# Designing a minibinder against 2-iminobutanoate/2-iminopropanoate deaminase

The target is 2-iminobutanoate/2-iminopropanoate deaminase.

Target sequence: MSAIIRKIIHTAAAPAAIGPYSQAVLVDRTMYISGQLGMDPASGQLAAGVQAQTKQALINIGEILKAAGCGYENVVKATVLMTDINEFNTVNDVYKQFFKSNFPARAAYQVVALPRGGLVEIEAVAVLGPITEAS

Starting binder: GIDLAIFPYNGKYVLRLEIDPDEIEEKDREKAYNEIKKLLKKNGKPIVNVIGAMAHFALIGKKDEKELKKFKKVAEKLAKIVKKYLQ

In silico complex, binder last:
Amino acid sequence: MSAIIRKIIHTAAAPAAIGPYSQAVLVDRTMYISGQLGMDPASGQLAAGVQAQTKQALINIGEILKAAGCGYENVVKATVLMTDINEFNTVNDVYKQFFKSNFPARAAYQVVALPRGGLVEIEAVAVLGPITEAS
Amino acid sequence: GIDLAIFPYNGKYVLRLEIDPDEIEEKDREKAYNEIKKLLKKNGKPIVNVIGAMAHFALIGKKDEKELKKFKKVAEKLAKIVKKYLQ
């Protein structure tokens, strides 16, 4: 049995992990991506409104995926947290611009609050390497 | 933790310093942040966002070699300020 390889994934192009967490942790070929708020990494501010925050959160996830050498097609699980479930259709409209086919497994639900007063937070699990689709 | 980076973003260079406030003793935080802000004001228009769980400081500049060279010098000075307050 070979040793398990753990790697901390980091990119300056996403909001820094300021706290007791990493932007992502890669274990062998499975990457666990911390929940991303719709925060602009240059200004440190949340984008205005749930649509823009969803877009920015997914862009931030994309930068973390890129830092690991993969893309949105490698995401196999996503969890979408919202402060208002009535915004789910708006969140979905943005989400499907980033995930177009072979969608990740997903949970989506309302929470009482998110850090920084965020309206949406998205976490993801990705698997690195070529993925062969089974029929 | 503490993150200091220079990176391209939306066709510009960004110099960014983010600090977990717990890295600096509470009695020193205001002084440290004021030194950081003062340095950034001398070198551009600072972006500052200080919330209880994070302090964010940034400059945005043109994506050219002159700006990158300036940002590297400012980053060195920022690192010295931060190190002074970690001891």
């Amino acid at each position: 049995m070979s040793a398990i390889i753990r790697k901390i994934i980091h990119t300056a192009a996403a909001p820094a992990a300021i706290g007791p967490y990493s932007q992502a942790v890669l274990v062998d070929r499975t990457m666990y991506i911390s929940g991303q708020l719709g925060m602009d990494p240059a200004s440190g501010q949340l984008a205005a409104g749930v649509q823009a925050q969803t877009k920015q959160a997914l862009i931030n996830i994309g930068e973390i995926l890129k830092a690991a050498g993969c893309g949105y097609e490698n995401v196999v699980k996503a969890t979408v947290l919202m402060t208002d479930i009535n915004e789910f259709n708006t969140v979905n409209d943005v989400y499907k611009q980033f995930f177009k086919s072979n969608f990740p497994a997903r949970a989506a639900y309302q929470v009482v609050a998110l850090p920084r007063g965020g309206l949406v937070e998205i976490e993801a699990v990705a698997v690195l390497g070529p993925i062969t689709e089974a029929s | 933790g503490i993150d200091l980076a220079i990176f391209p973003y939306n066709g510009k260079y960004v110099l960014r310093l983010e600090i977990d406030p717990d890295e600096i003793e509470e009695k020193d935080r205001e002084k440290a942040y004021n030194e950081i802000k003062k340095l950034l004001k001398k070198n551009g228009k600072p972006i500052v966002n200080v919330i209880g769980a994070m302090a964010h400081f940034a400059l945005i500049g043109k994506k050219d070699e002159k700006e990158l060279k300036k940002f590297k010098k400012v980053a060195e000075k920022l690192a010295k300020i931060v190190k002074k307050y970690l001891q």

Every structure here is modelled, and every verdict on binding is a prediction, not a measurement.

## Step 1: F7I

Q: Binder F7, on strand 1, rests against target A12, A13 and P41. How does F7I fare?

A: It underperforms the starting design in silico and is dropped. The variant has no reliable placement on the target. Isoleucine probably cannot cover this small nonpolar patch as a flat ring does.

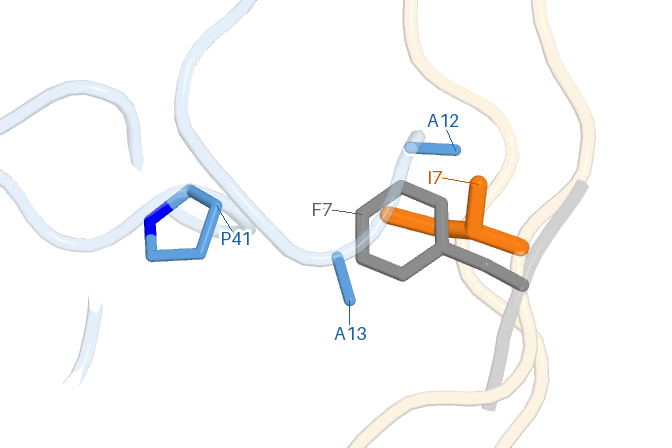
F7I beside target A12, A13 and P41, with the old side chain gray, the new one orange and target residues blue. Throughout, dashed lines are the polar contacts of just the one model drawn; some don't hold up in repeat predictions, and the text doesn't count them.

## Step 2: F7W

Q: What if F7W changes the ring that meets target A12, A13 and P41?

A: The result is a predicted loss, so F7 stays. The binding mode becomes uncertain. Tryptophan may be too bulky, suggesting that shape matters here beyond hydrophobicity.

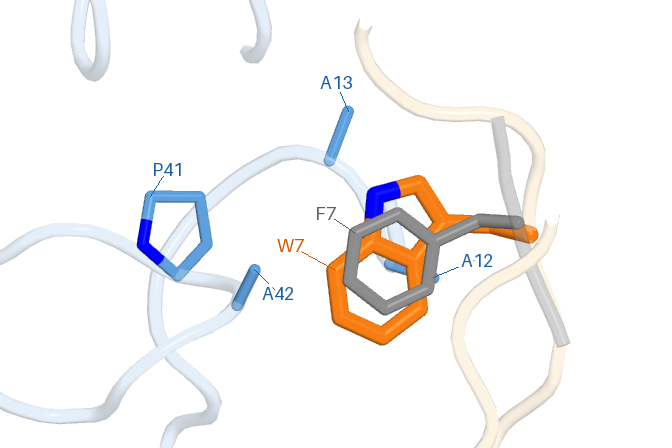
F7W with target A12, A13, P41 and A42.

## Step 3: I60Y

Q: Binder I60, on strand 4, only grazes target A42. What follows from I60Y?

A: The substitution underperforms in silico and is set aside. No dependable complex emerges; perhaps this edge of the interface lacks room for tyrosine.

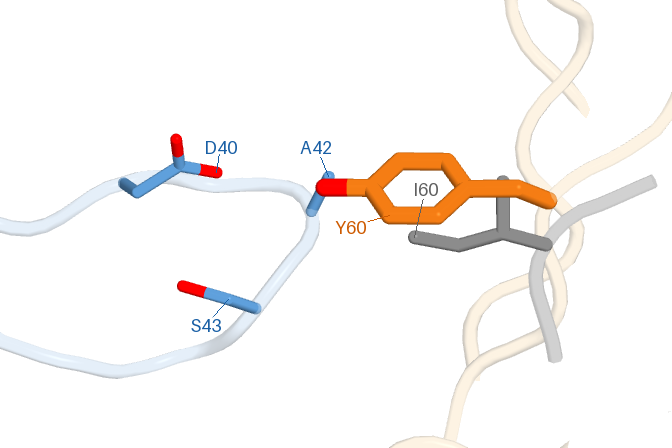
I60Y near target D40, A42 and S43.

## Step 4: P21A and E26K

Q: Neither binder P21, in a loop, nor E26, on helix 1, consistently touches the target. What do P21A and E26K do together?

A: The prediction is essentially unchanged, and neither is kept. The new residues also make no lasting contact, which probably explains why freeing the backbone and reversing a charge have little net effect.

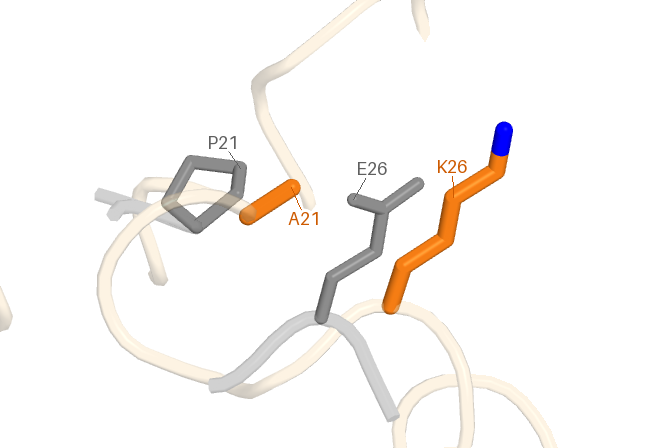
P21A and E26K, with no target residue near enough to draw.

## Step 5: E18A

Q: Binder E18, on strand 2, lies against target I18. What is the effect of E18A?

A: It brings a large predicted gain and becomes the working design. Alanine still touches target I18, although binder H56 loses its hydrogen bond to the target's S43 backbone. The likely benefit is that a charged carboxylate no longer has to shed water beside a hydrophobic side chain.

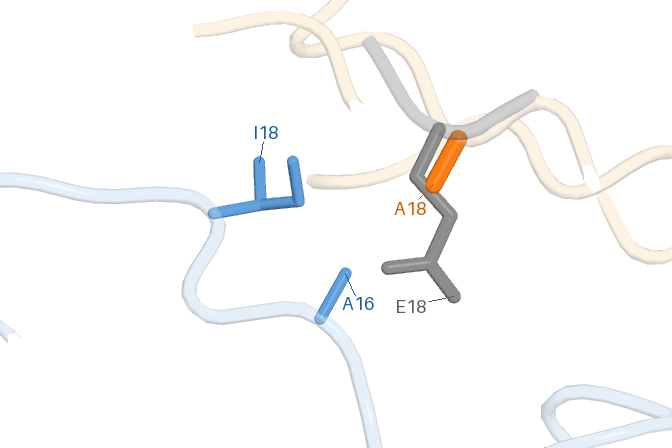
E18A with target A16 and I18.

## Step 6: N10K

Q: Binder loop residue N10 has no persistent partner on the target. Does N10K change the prediction?

A: Hardly, and the working design keeps N10. Lysine does form a salt bridge with target D40, but water may compete with the pairing enough to cancel its value.

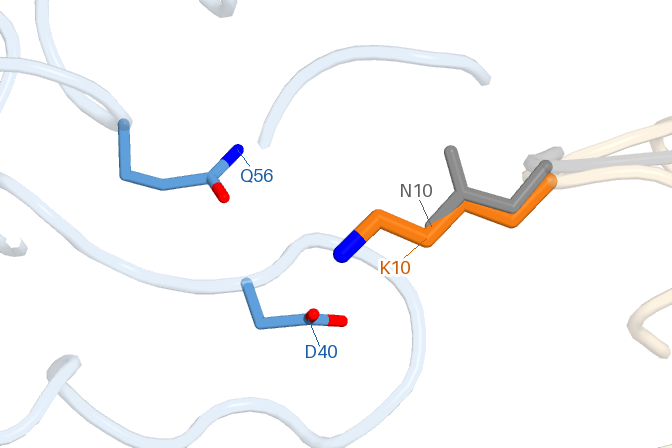
N10K with target D40 and Q56.

## Step 7: H56Y

Q: Binder H56, on strand 4, hydrogen-bonds to the backbone of target A42 and G44 and leans on S43 and G44. How does H56Y compare?

A: It outperforms the working design in silico and is carried forward. Tyrosine hydrogen-bonds to the target's A16 backbone while lying across A42, S43 and G44. Binder G1 gains a backbone-to-backbone hydrogen bond with target I18, which binder A18 no longer touches. The longer side chain plausibly helps by bridging two target loops.

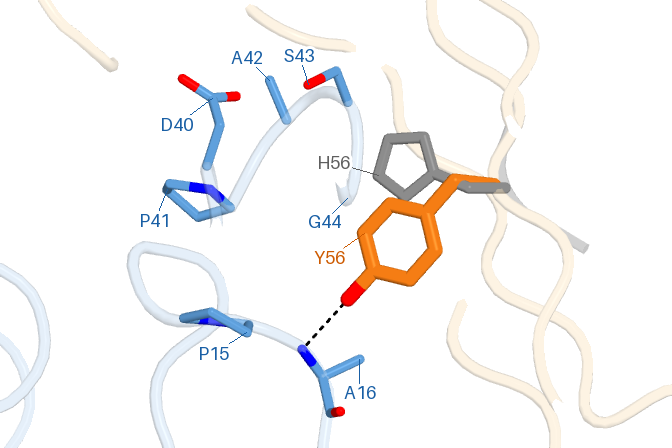
H56Y among target P15, A16 and D40 through G44.

## Step 8: M54F

Q: Binder M54, on strand 4, now sits against target G44 and R116. What does M54F do?

A: It comes out about level in silico, so M54 remains. Phenylalanine contacts target I18, M39 and R116, and binder Y56 reaches target M39. The contacts alone do not explain why this added packing brings no benefit.

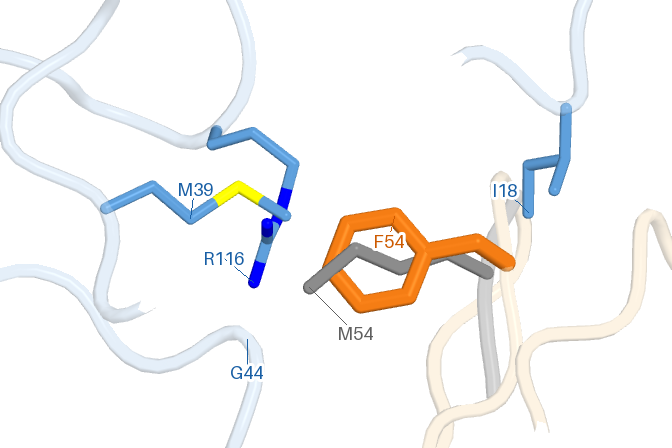
M54F with target I18, M39, G44 and R116.

## Step 9: I47E and Y56F

Q: Binder I47, on strand 3, touches target S43, while binder Y56 links the target's A16 backbone to A42 through G44. What happens with I47E plus Y56F?

A: A large predicted loss follows, and both are discarded. The binder cannot be placed with confidence. Removing the hydrogen-bonding hydroxyl or putting a charge at a packing position could each be responsible; this pair cannot separate them.

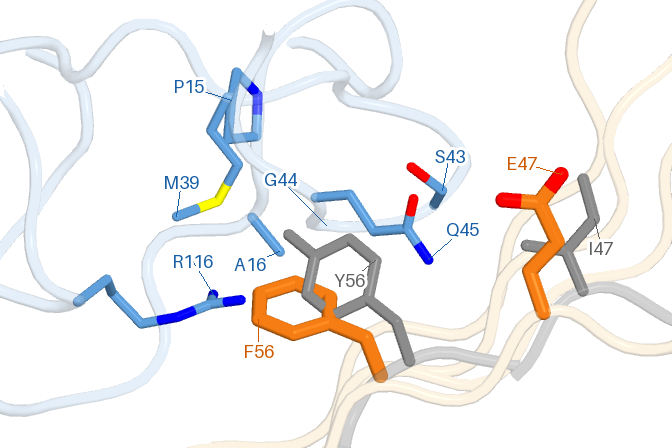
Y56F and I47E amid target residues including A16, M39, S43 and G44.

## Step 10: F7V

Q: In the working design, binder F7 covers target A12 and A13. How does F7V perform?

A: It underperforms badly in silico, and F7 is retained. There is no trustworthy structure to inspect, but valine, branched like isoleucine and shorter, probably leaves the patch poorly covered.

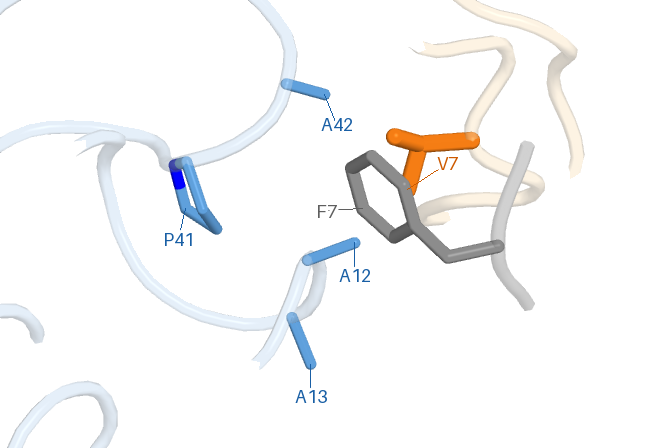
F7V beside target A12, A13, P41 and A42.

## Step 11: Y56M

Q: Binder Y56 hydrogen-bonds to the target's A16 backbone and rests on A42, S43 and G44. What comes of Y56M?

A: The predicted loss is large, so tyrosine stays. How this variant would dock is unclear. Methionine lacks the ring and hydrogen-bond donor that both histidine and tyrosine offer, and either feature may matter.

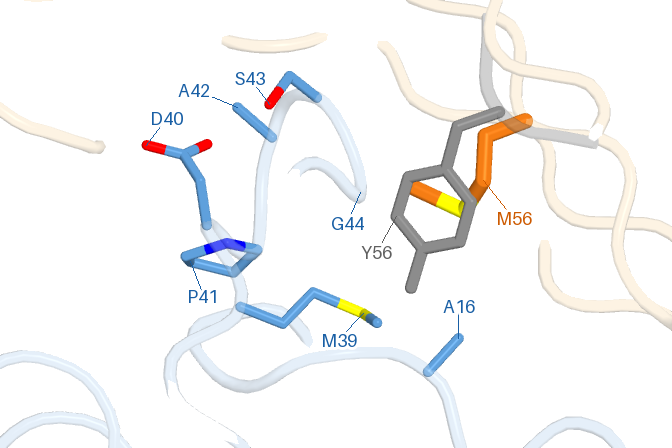
Y56M with target A16 and M39 through G44.

## Step 12: Y9K and R16W

Q: Binder Y9, on strand 1, hydrogen-bonds to target D40 and Q56 and lies against D40 and P41. Binder R16, on strand 2, hydrogen-bonds to the backbone of target A12, A14 and P41. How do Y9K and R16W fare together?

A: They underperform severely in silico and are dropped. No convincing arrangement is found. Tryptophan probably cannot reproduce arginine's fan of hydrogen bonds, though losing the tyrosine may also contribute.

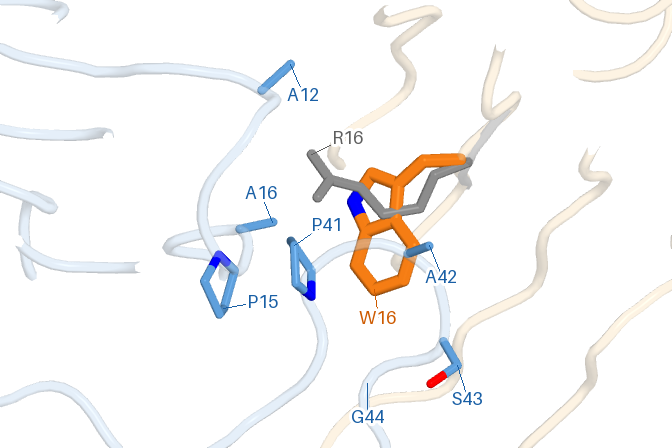
R16W, laid onto the earlier design's pose, near target A12, P15, A16 and P41 through G44.

## Step 13: F7I and M54W

Q: Binder F7 meets target A12 and A13, and binder M54 meets target G44 and R116. What results from F7I with M54W?

A: This pair gives a large predicted loss, leaving the working design unchanged. Its contacts cannot be read reliably. F7I is a suspect because it underperforms alone in step 1, but the bulky tryptophan's share is unknown.

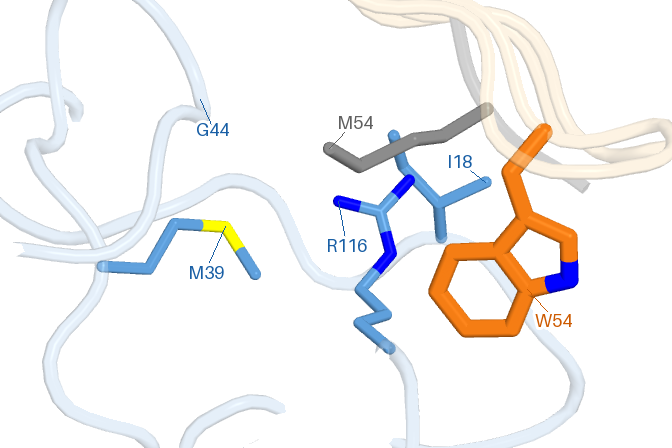
M54W near target I18, M39, G44 and R116.

## Step 14: M54P

Q: What if M54P replaces the binder methionine lying against target G44 and R116?

A: Predicted binding holds roughly steady, and the substitution is not adopted. Proline touches target I18, and the binder's A53 backbone gains a hydrogen bond to target R116, while binder G1 loses its bond to target I18. These changes may offset one another.

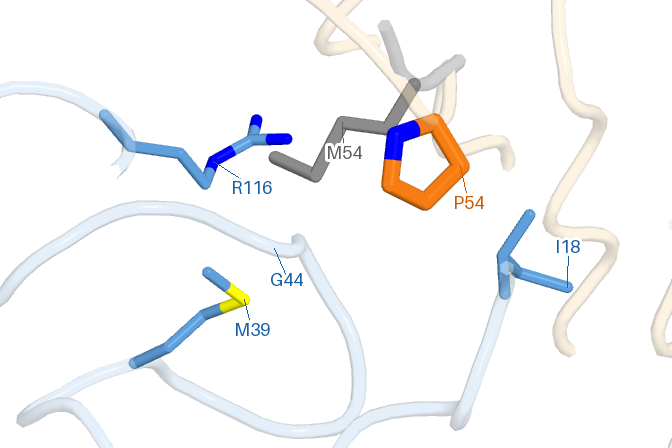
M54P beside target I18, M39, G44 and R116.

## Step 15: N10K and I51D

Q: Neither binder N10 nor I51, on strand 3, holds a stable target contact in the working design. What do N10K and I51D yield?

A: They yield a predicted gain, and both join the working design. Binder D51 forms a salt bridge with target R116, binder K10 only brushes target D40, and binder Y56 picks up target M39. Since N10K alone changes little in step 6, the charge pairing at position 51 is the likelier cause, although I51D is never tested alone.

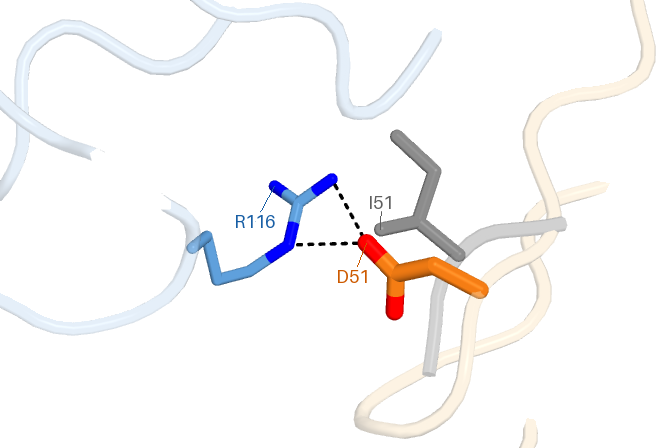
I51D with target R116.

## Step 16: D3H and R16D

Q: Binder D3, on strand 1, touches target A16, and binder R16 bonds to the backbone of target A12, A14 and P41. What is the outcome of D3H with R16D?

A: The variant underperforms by a wide margin in silico, and neither substitution is kept. Its position on the target is unresolved. Aspartate cannot donate arginine's hydrogen bonds to backbone carbonyls, a plausible cause, though D3H may share the blame.

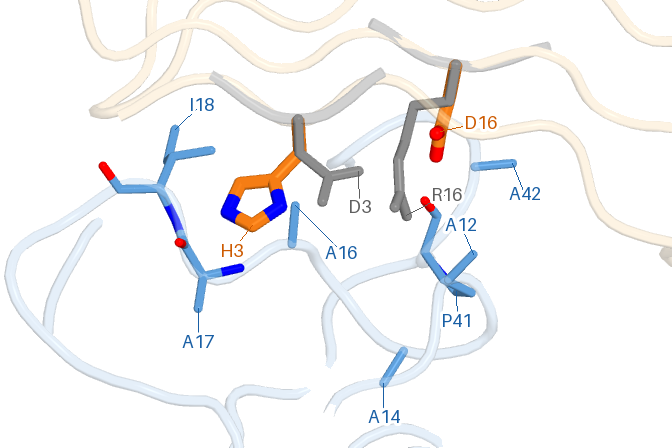
R16D and D3H, laid onto the earlier design's pose, near target residues including A12, A14, A16 and P41.

## What this target wants from a binder

The best design carries N10K, E18A, I51D and H56Y, and it far outperforms the start in silico.

Final binder: GIDLAIFPYKGKYVLRLAIDPDEIEEKDREKAYNEIKKLLKKNGKPIVNVDGAMAYFALIGKKDEKELKKFKKVAEKLAKIVKKYLQ

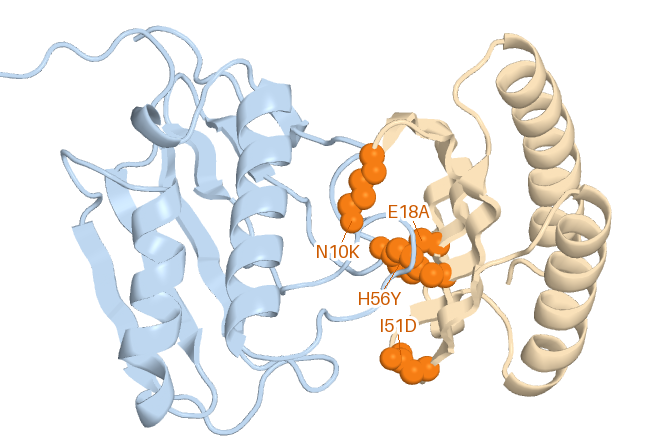
The final complex, with the target pale blue, the binder pale orange and side chains that differ from the start as orange spheres.

The predictions favor a binder that spans two target loops, A12 through I18 and M39 through G44, combining nonpolar packing with hydrogen bonds to their backbone. Tyrosine at binder position 56 and arginine at 16 each reach both loops. Phenylalanine suits position 7, over target A12 and A13. Binder Y9, I47 and N49 add contacts along the second loop, though R16, Y9 and I47 are changed only in paired substitutions, and N49 not at all.

Around this core, the predictions prefer small, uncharged alanine to glutamate at binder position 18, and probably aspartate at 51, facing target R116. Position 54 is tolerant, accepting methionine, phenylalanine or proline about equally.

They disfavor isoleucine, valine or tryptophan at binder position 7, methionine at 56, tyrosine at 60, and the pairs that remove R16 or the Y56 hydroxyl. An extra salt bridge or more packing does not by itself ensure a predicted gain.